The target is a DUF1918 domain-containing protein from Streptomyces.

Target sequence: MMRDLKAVKPGSKIEVRLRGHEDIADGVYPAQVDFVFDDHLMVWVEPGGDEGFAVAVMEADDSGVWLWSKRPTG

Starting nanobody, numbered sequentially: EVQLVESGGGLVQAGDSLRLSCTASGRTFDDPLMAWFRQAPGKEREFVSVILWSEGSRDYADSVRGRFSISADSAKNTVYLQMNSLKPEDTAVYYCAVYEVQLSSPLGSFRYRRHWGQGTQVTVSS

Here is the predicted structure of the unmutated complex.
């Protein structure tokens, strides 16, 4: 997991699994890395068209899809 | 409403220095991340530099590392990009961005809103 963070660069195209986003259906979406930090990526998710948002992701699954979910309770 | 105002761009000769500024206003950010991107004509917008405000962590694109320096002034909500040893390849519109936390977790599940400035032109003649 942590080695995957260091191998990814700004501009890399990745996939993000969203779960619990209020406006976007759960699923896998294209994203582009904005920044790489020591313990997470900041990525720009494009759920379709020009609308998007940034999320922080810390882990990828075995297939290389990065994972994001809404914090339960707010 | 968040507003970003960039300044400091201009026309310079290769080898010169410029200092860009970006001031954020409209509301207080909790632990903001501020960054510079640039876009040359006919190219995609590319990352230049980032600073994570509270930790002081900084990073740079390989093409500018050692020549550009990012810094911040918390009292003025301003981030700076000091650009030294400028090259014609640095010619671009430079954009400031701020990432504000929209949804966060101590366990690392974050969502951010990204805001762009209007951009400032930097032109480096050979």
């Amino acid at each position: 997991m942590m080695r995957d963070l260091k191998a990814v660069k700004p501009g890399s195209k990745i996939e993000v699994r969203l779960r619990g986003h209020e406006d976007i259906a759960d699923g896998v979406y294209p994203a582009q890395v904005d920044f790489v930090f020591d313990d997470h990526l900041m990525v720009w998710v494009e759920p379709g068209g020009d609308e998007g948002f940034a999320v922080a992701v810390m882990e990828a699954d075995d297939s290389g899809v990065w994972l994001w979910s809404k914090r339960p309770t707010g | 409403e968040v507003q970003l105002v960039e300044s400091g761009g201009g026309l310079v000769q290769a080898g010169d220095s410029l200092r860009l500024s970006c001031t954020a206003s409209g509301r207080t950010f909790d632990d903001p991340l501020m960054a510079w991107f640039r876009q040359a004509p006919g190219k995609e917008r590319e990352f230049v530099s980032v600073i994570l405000w509270s930790e002081g962590s900084r990073d740079y694109a390989d093409s500018v590392r050692g020549r550009f320096s990012i810094s911040a002034d918390s009292a003025k909500n301003t981030v700076y990009l000091q650009m030294n040893s400028l090259k014609p390849e640095d010619t671009a519109v430079y954009y400031c961005a701020v990432y504000e936390v929209q949804l966060s977790s101590p366990l690392g599940s974050f969502r951010y809103r990204r805001h762009w400035g209007q951009g400032t032109q930097v032109t480096v003649s050979s």

All structures and binding effects here are computed, not measured.

## Round 1: CDR1 and CDR3

What do L to V at position 33 and L to Y at 107 do? Binder L33 rests on target F37, while L107 has no steady partner. The pair is predicted to be neutral, so the starting design remains the current lead. V33 meets target F35 and Y107 meets target K70, but the binder's F37 loses target F35, perhaps cancelling any gain.

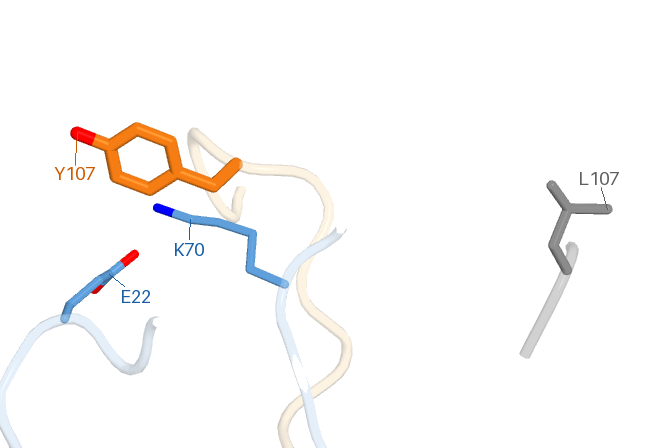
L to Y at 107 near target E22 and K70, with the old side chain gray, the new orange and target residues blue. In every panel, a dashed line is a polar contact in that particular model; some don't hold up in repeat predictions, and the text doesn't count them.

## Round 2: Smaller side chains

How does CDR3 take L to V at 103, S to A at 105, F to I at 110 and R to N at 114? L103 and S105 graze target R71, and F110's backbone hydrogen-bonds to target W68. R114 forms a salt bridge with target D34 and lies against target W44.

The variant is expected to be a weaker binder. It has no reliable pose, possibly because neutral asparagine cannot keep the salt bridge.

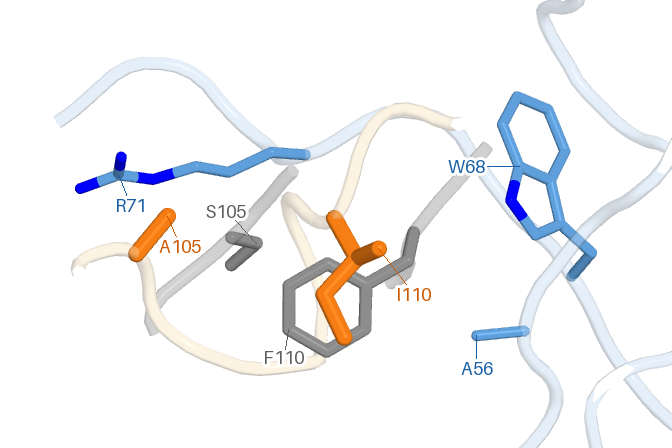
F to I at 110 and S to A at 105, with target A56, W68 and R71.

## Round 3: Relocating an arginine

What about L to I at 107, S to R at 109, F to V at 110 and R to L at 114? S109 brushes target W68 and S69, and the others sit as before. This set is predicted to impair binding. The placement is uncertain, but the missing charge at 114 is again a suspect.

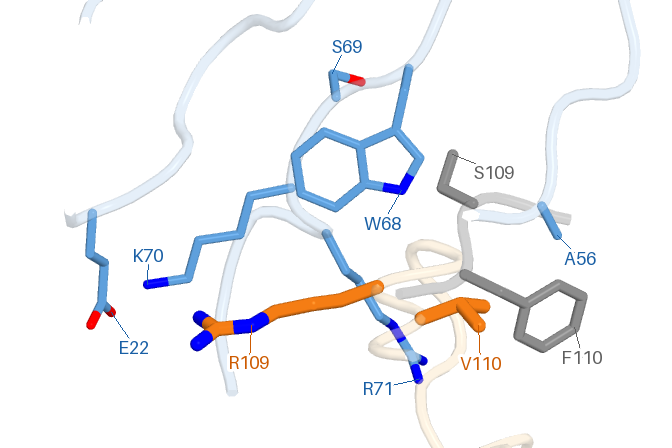
F to V at 110 and S to R at 109, near target W68, S69 and K70.

## Round 4: Tyrosine and proline

What follows from Y to N at 99 and P to G at 106? Y99 hydrogen-bonds to target D34 and nestles against it and target F35, M42 and A54. P106 has no lasting contact.

The changes are predicted to be deleterious, and no clear pose emerges. Asparagine probably cannot cover the ring's hydrophobic patch, and glycine may loosen the loop.

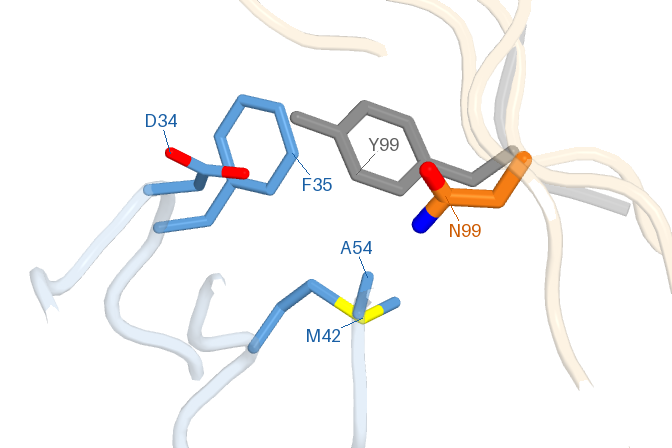
Y to N at 99, with target D34, F35, M42 and A54.

## Round 5: Two tyrosines

How do Y to L at 99 and Y to H at 112 fare? Both tyrosines touch target M42 and A54, and Y112 pairs backbone to backbone with A54. The swaps are predicted to diminish binding. With no dependable pose, one guess is that smaller side chains leave that shared patch underfilled.

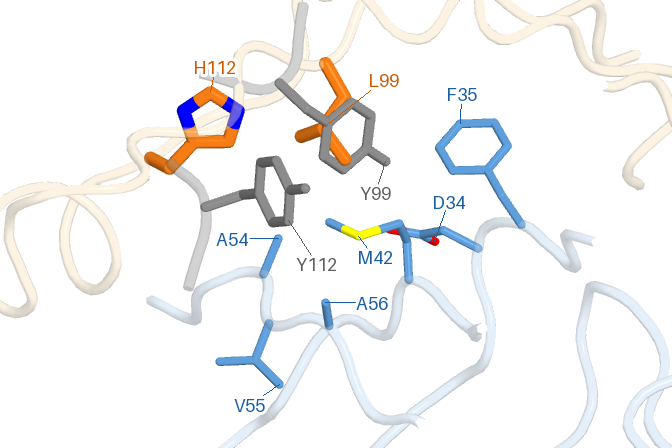
Y to L at 99 and Y to H at 112, near target D34, M42 and A54.

## Round 6: Relocating a tyrosine

What if Y to L at 99 comes with D to Y at 59, a CDR2 residue just reaching target V36? A weaker binder is expected. The pose is unresolved, and the recurring leucine, which lacks both ring and hydroxyl, is the likeliest cause.

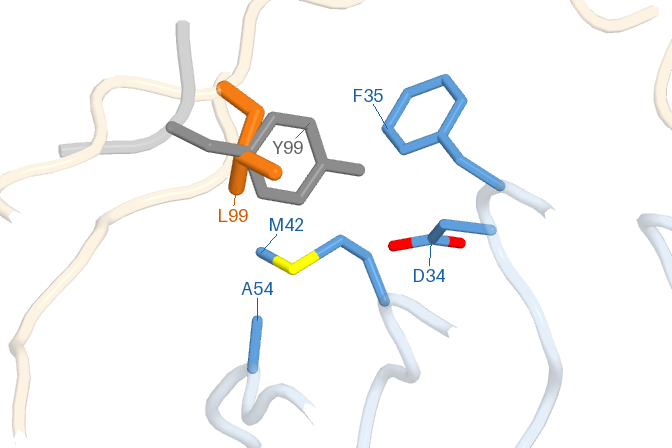
Y to L at 99, with target D34, F35, M42 and A54.

## Round 7: A charge reversal

What comes of L to I at 52 and R to D at 111? L52 has no steady partner, while R111 lies across target H21, F53, V55 and W68. The pair is predicted to boost binding and becomes the current lead.

The pose shifts: I52 reaches target F37, and D111 hydrogen-bonds to target H21 while still touching F53. Binder A35 and F37 leave target F35. Either new contact could explain the gain.

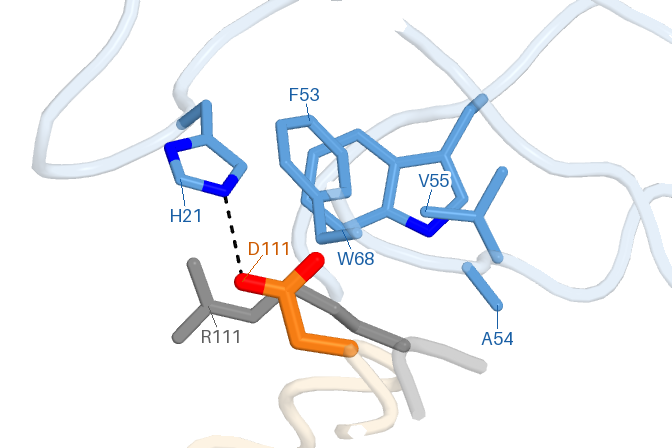
R to D at 111, with target H21, F53, V55 and W68.

## Round 8: Arginine or lysine

What happens with F to I at 110 and R to K at 114? F110 now skims target A54, V55, A56 and W68, and R114 still holds target D34 and W44. The pair is predicted to be strongly deleterious, with no trustworthy pose. Lysine keeps the charge, so arginine's flat, multiply hydrogen-bonding tip may matter too.

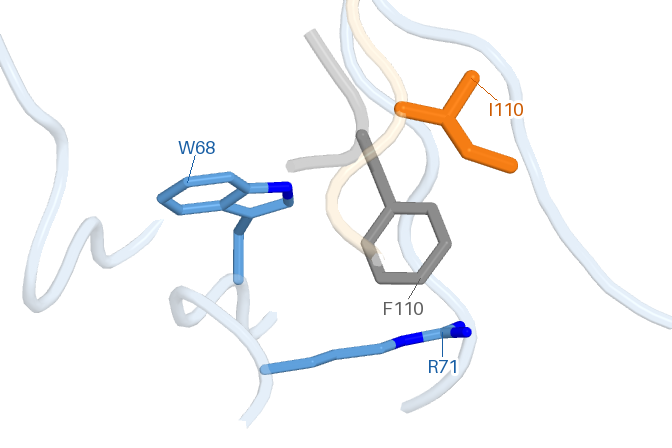
F to I at 110, with target W68 and R71.

## Round 9: Within the loop

Do P to H at 106 and G to Q at 108 matter? Neither original residue touches the target consistently. The predicted effect is neutral, and the current lead stays. Q108 makes a backbone hydrogen bond with target R71 and binder S109 meets target K70, so these contacts don't explain the flat result.

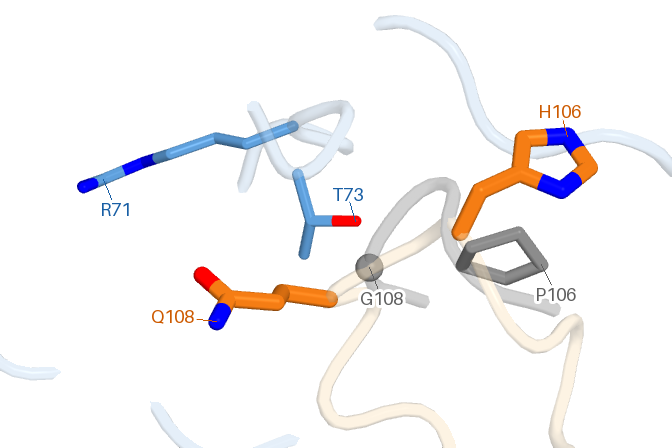
G to Q at 108 and P to H at 106, near target R71 and T73.

## Round 10: Two methionines

How about L to M at 33 and V to M at 50? L33 lightly touches target F35 and M42, and V50 sits on target F35. Together they are predicted to impair binding. No firm pose appears, though longer side chains might crowd that ring.

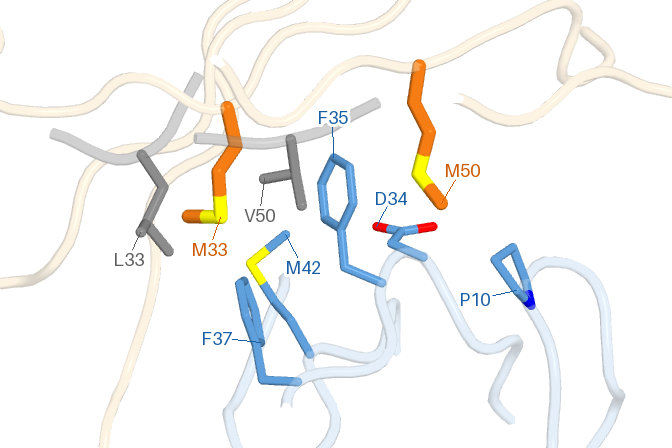
L to M at 33 and V to M at 50, near target F35, F37 and M42.

## Round 11: Across three loops

What results from L to A at 33, D to Y at 59, F to L at 110 and R to Y at 114? The first three make only glancing contacts, while R114 bridges to target D34. A much weaker binder is expected. It cannot be placed reliably, and the lost salt bridge is a plausible contributor.

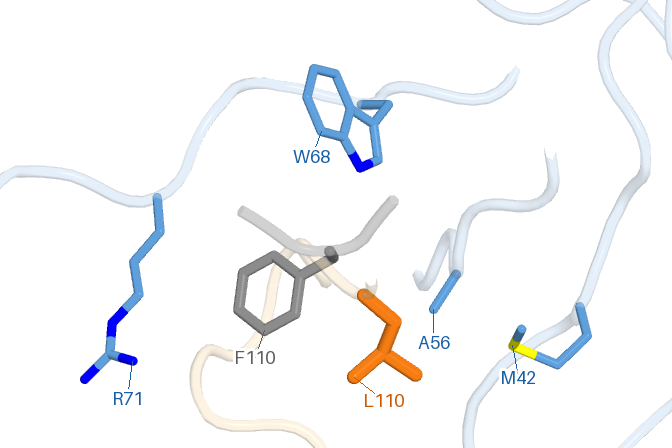
F to L at 110, with target M42, A56, W68 and R71.

## Round 12: CDR2 and CDR3

What do I to A at 52, Y to F at 99, L to P at 103 and L to R at 107 bring? I52 touches target F37, Y99 bonds to target D34, L103 is free, and L107 grazes target P72.

The set is predicted to diminish binding sharply, leaving the pose uncertain. Phenylalanine lacks the hydroxyl for D34, but the shortened 52 or the new proline could also be responsible.

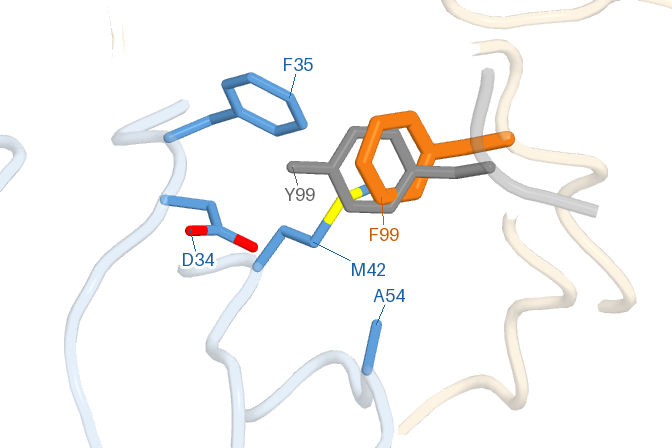
Y to F at 99, with target D34, F35, M42 and A54.

## Round 13: Valine and serine

How does L to V at 33 do alongside G to S at 108? L33 only brushes target F35 and M42, and G108 has no regular contact. The pair is predicted to be beneficial and becomes the current lead.

V33 settles on target F35, and S108 skims target W68 and R71. Valine may fit more snugly, or serine may steady the loop. Valine's earlier pairing was neutral, so context seems to matter.

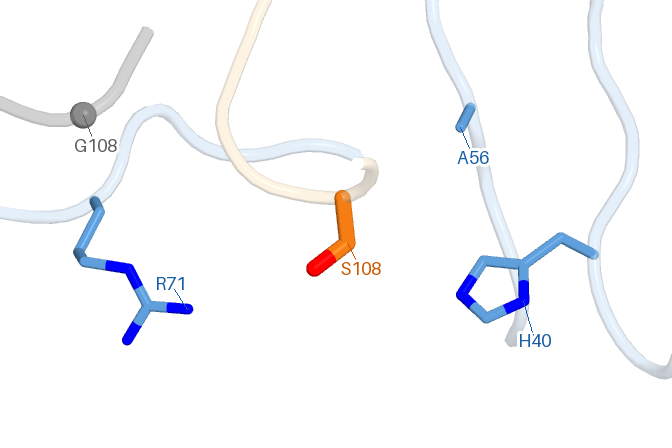
G to S at 108, with target H40, A56 and R71.

## Round 14: Two rings

What about S to H at 108, which sits loosely by target W68 and R71, and R to W at 114, which pairs with target D34? Binding is predicted to be greatly impaired. No convincing pose forms, perhaps because tryptophan adds bulk while giving up arginine's charge.

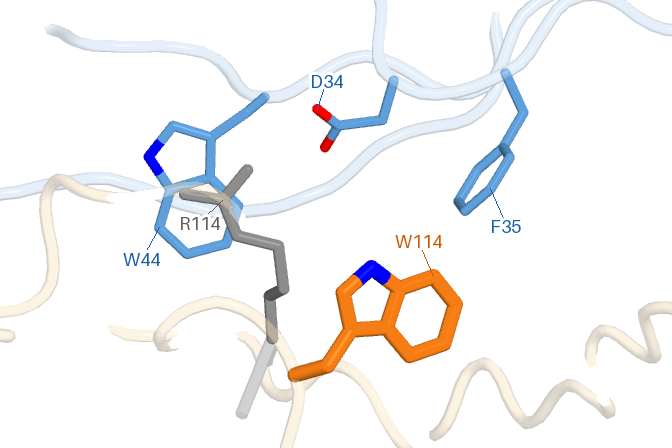
R to W at 114, with target D34, F35 and W44.

## Round 15: Acids and rings

What follows from L to E at 103, S to D at 105, L to Y at 107 and F to P at 110? The first three have no steady partners, and F110 skims target A54, V55, A56 and W68. This variant is expected to be a stronger binder and becomes the current lead.

D105 forms a salt bridge with target R71, which binder S108 now lies against, and binder S109 hydrogen-bonds to the backbone of target S69 and K70. Y107 and P110 touch the target only lightly. The bridge and a proline-stiffened loop may outweigh E103's position near the like-charged target E22.

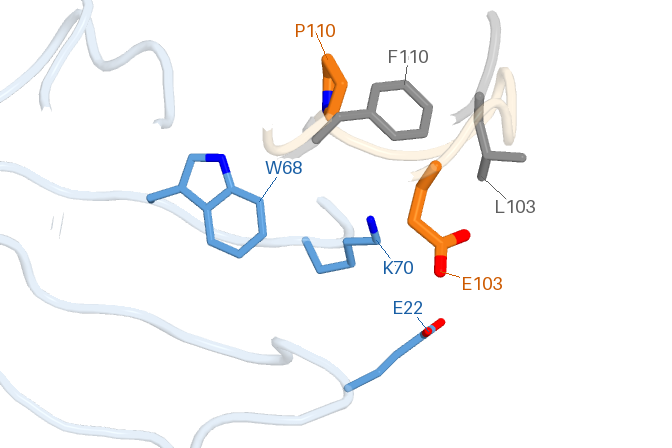
F to P at 110 and L to E at 103, with target E22, W68 and K70.

## Round 16: Removing polar groups

How do Y to G at 99, Q to L at 102, E to L at 103 and Y to F at 112 fare? Both tyrosines cover target M42 and A54, Q102 grazes target F53, and E103 neighbors target E22. The combination is predicted to be severely deleterious, without a credible pose. Losing the whole side chain at 99 probably outweighs any relief from repulsion.

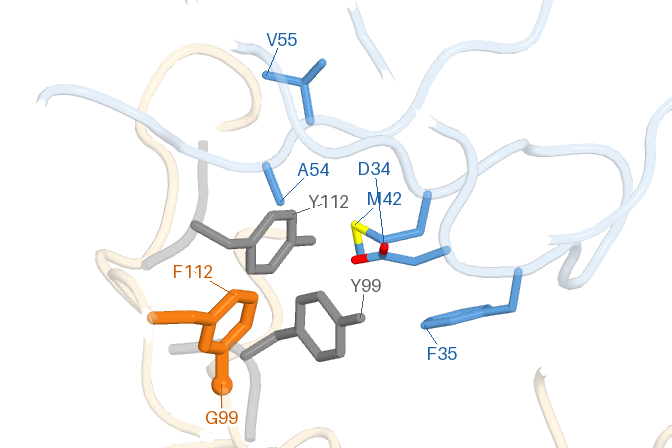
Y to F at 112 and Y to G at 99, near target D34, M42 and A54.

## Round 17: Removing two charges

Do D to S at 30 and E to Q at 100 make a difference? Neither acid has a steady target partner. Binding is predicted to be essentially unchanged, and the current lead stays. The replacements also lack lasting contacts, which likely explains it.

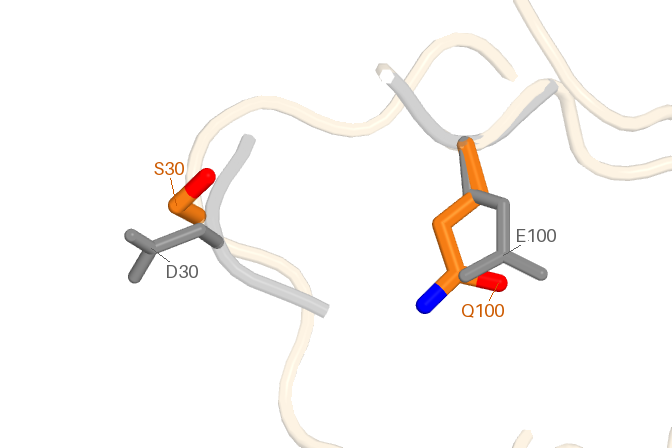
D to S at 30 and E to Q at 100, with no target residue close enough to draw.

## Round 18: Adding polar groups

What comes of A to R at 35 and V to T at 50? A35 has no steady contact, while V50 rests on target F35 and F37. The pair is predicted to diminish binding greatly.

In a different pose, R35 forms a salt bridge with target D34 and touches W44, while T50 hydrogen-bonds to D34's backbone and loses target F37. R35 may compete with binder R114 for the same partners.

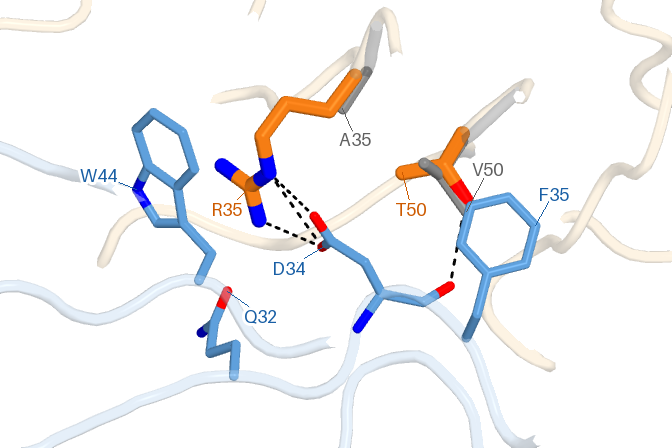
V to T at 50 and A to R at 35, near target D34, F35 and W44.

## What the predictions favor

The best design comes from round 15 and carries the changes from rounds 7 and 13. It is expected to bind far more strongly than the start, though its modelled interface is only moderately confident.

Final sequence: EVQLVESGGGLVQAGDSLRLSCTASGRTFDDPVMAWFRQAPGKEREFVSVIIWSEGSRDYADSVRGRFSISADSAKNTVYLQMNSLKPEDTAVYYCAVYEVQESDPYSSPDYRRHWGQGTQVTVSS

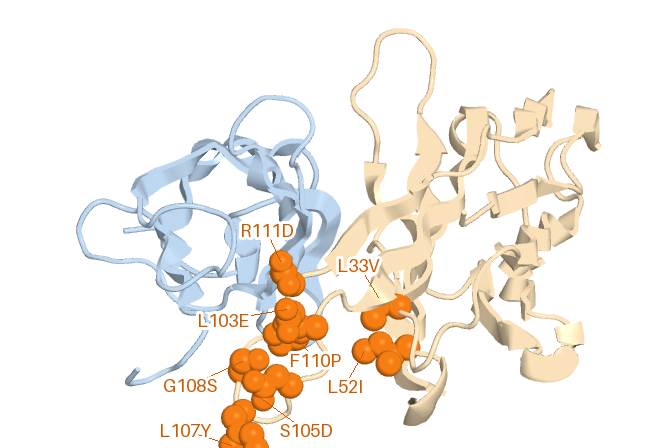
The final complex, with the target pale blue, the binder pale orange and changed side chains as orange spheres.

The predictions favor keeping binder Y99 and R114 around target D34, with Y99 and Y112 covering target M42 and A54. Every variant replacing one of these fares worse, although each includes other changes.

Target F35 and F37 appear to suit hydrophobic partners, here binder V33, F47, V50 and I52. Along CDR3, the favored pattern is aspartate at 111 for target H21, aspartate at 105 for target R71, and serines at 108 and 109, followed by P110, beside target W68 to R71. The improvements all come in groups, so no single change earns the credit.

The predictions argue against substituting even lysine at 114, placing methionines at both 33 and 50, or combining arginine at 35 with threonine at 50.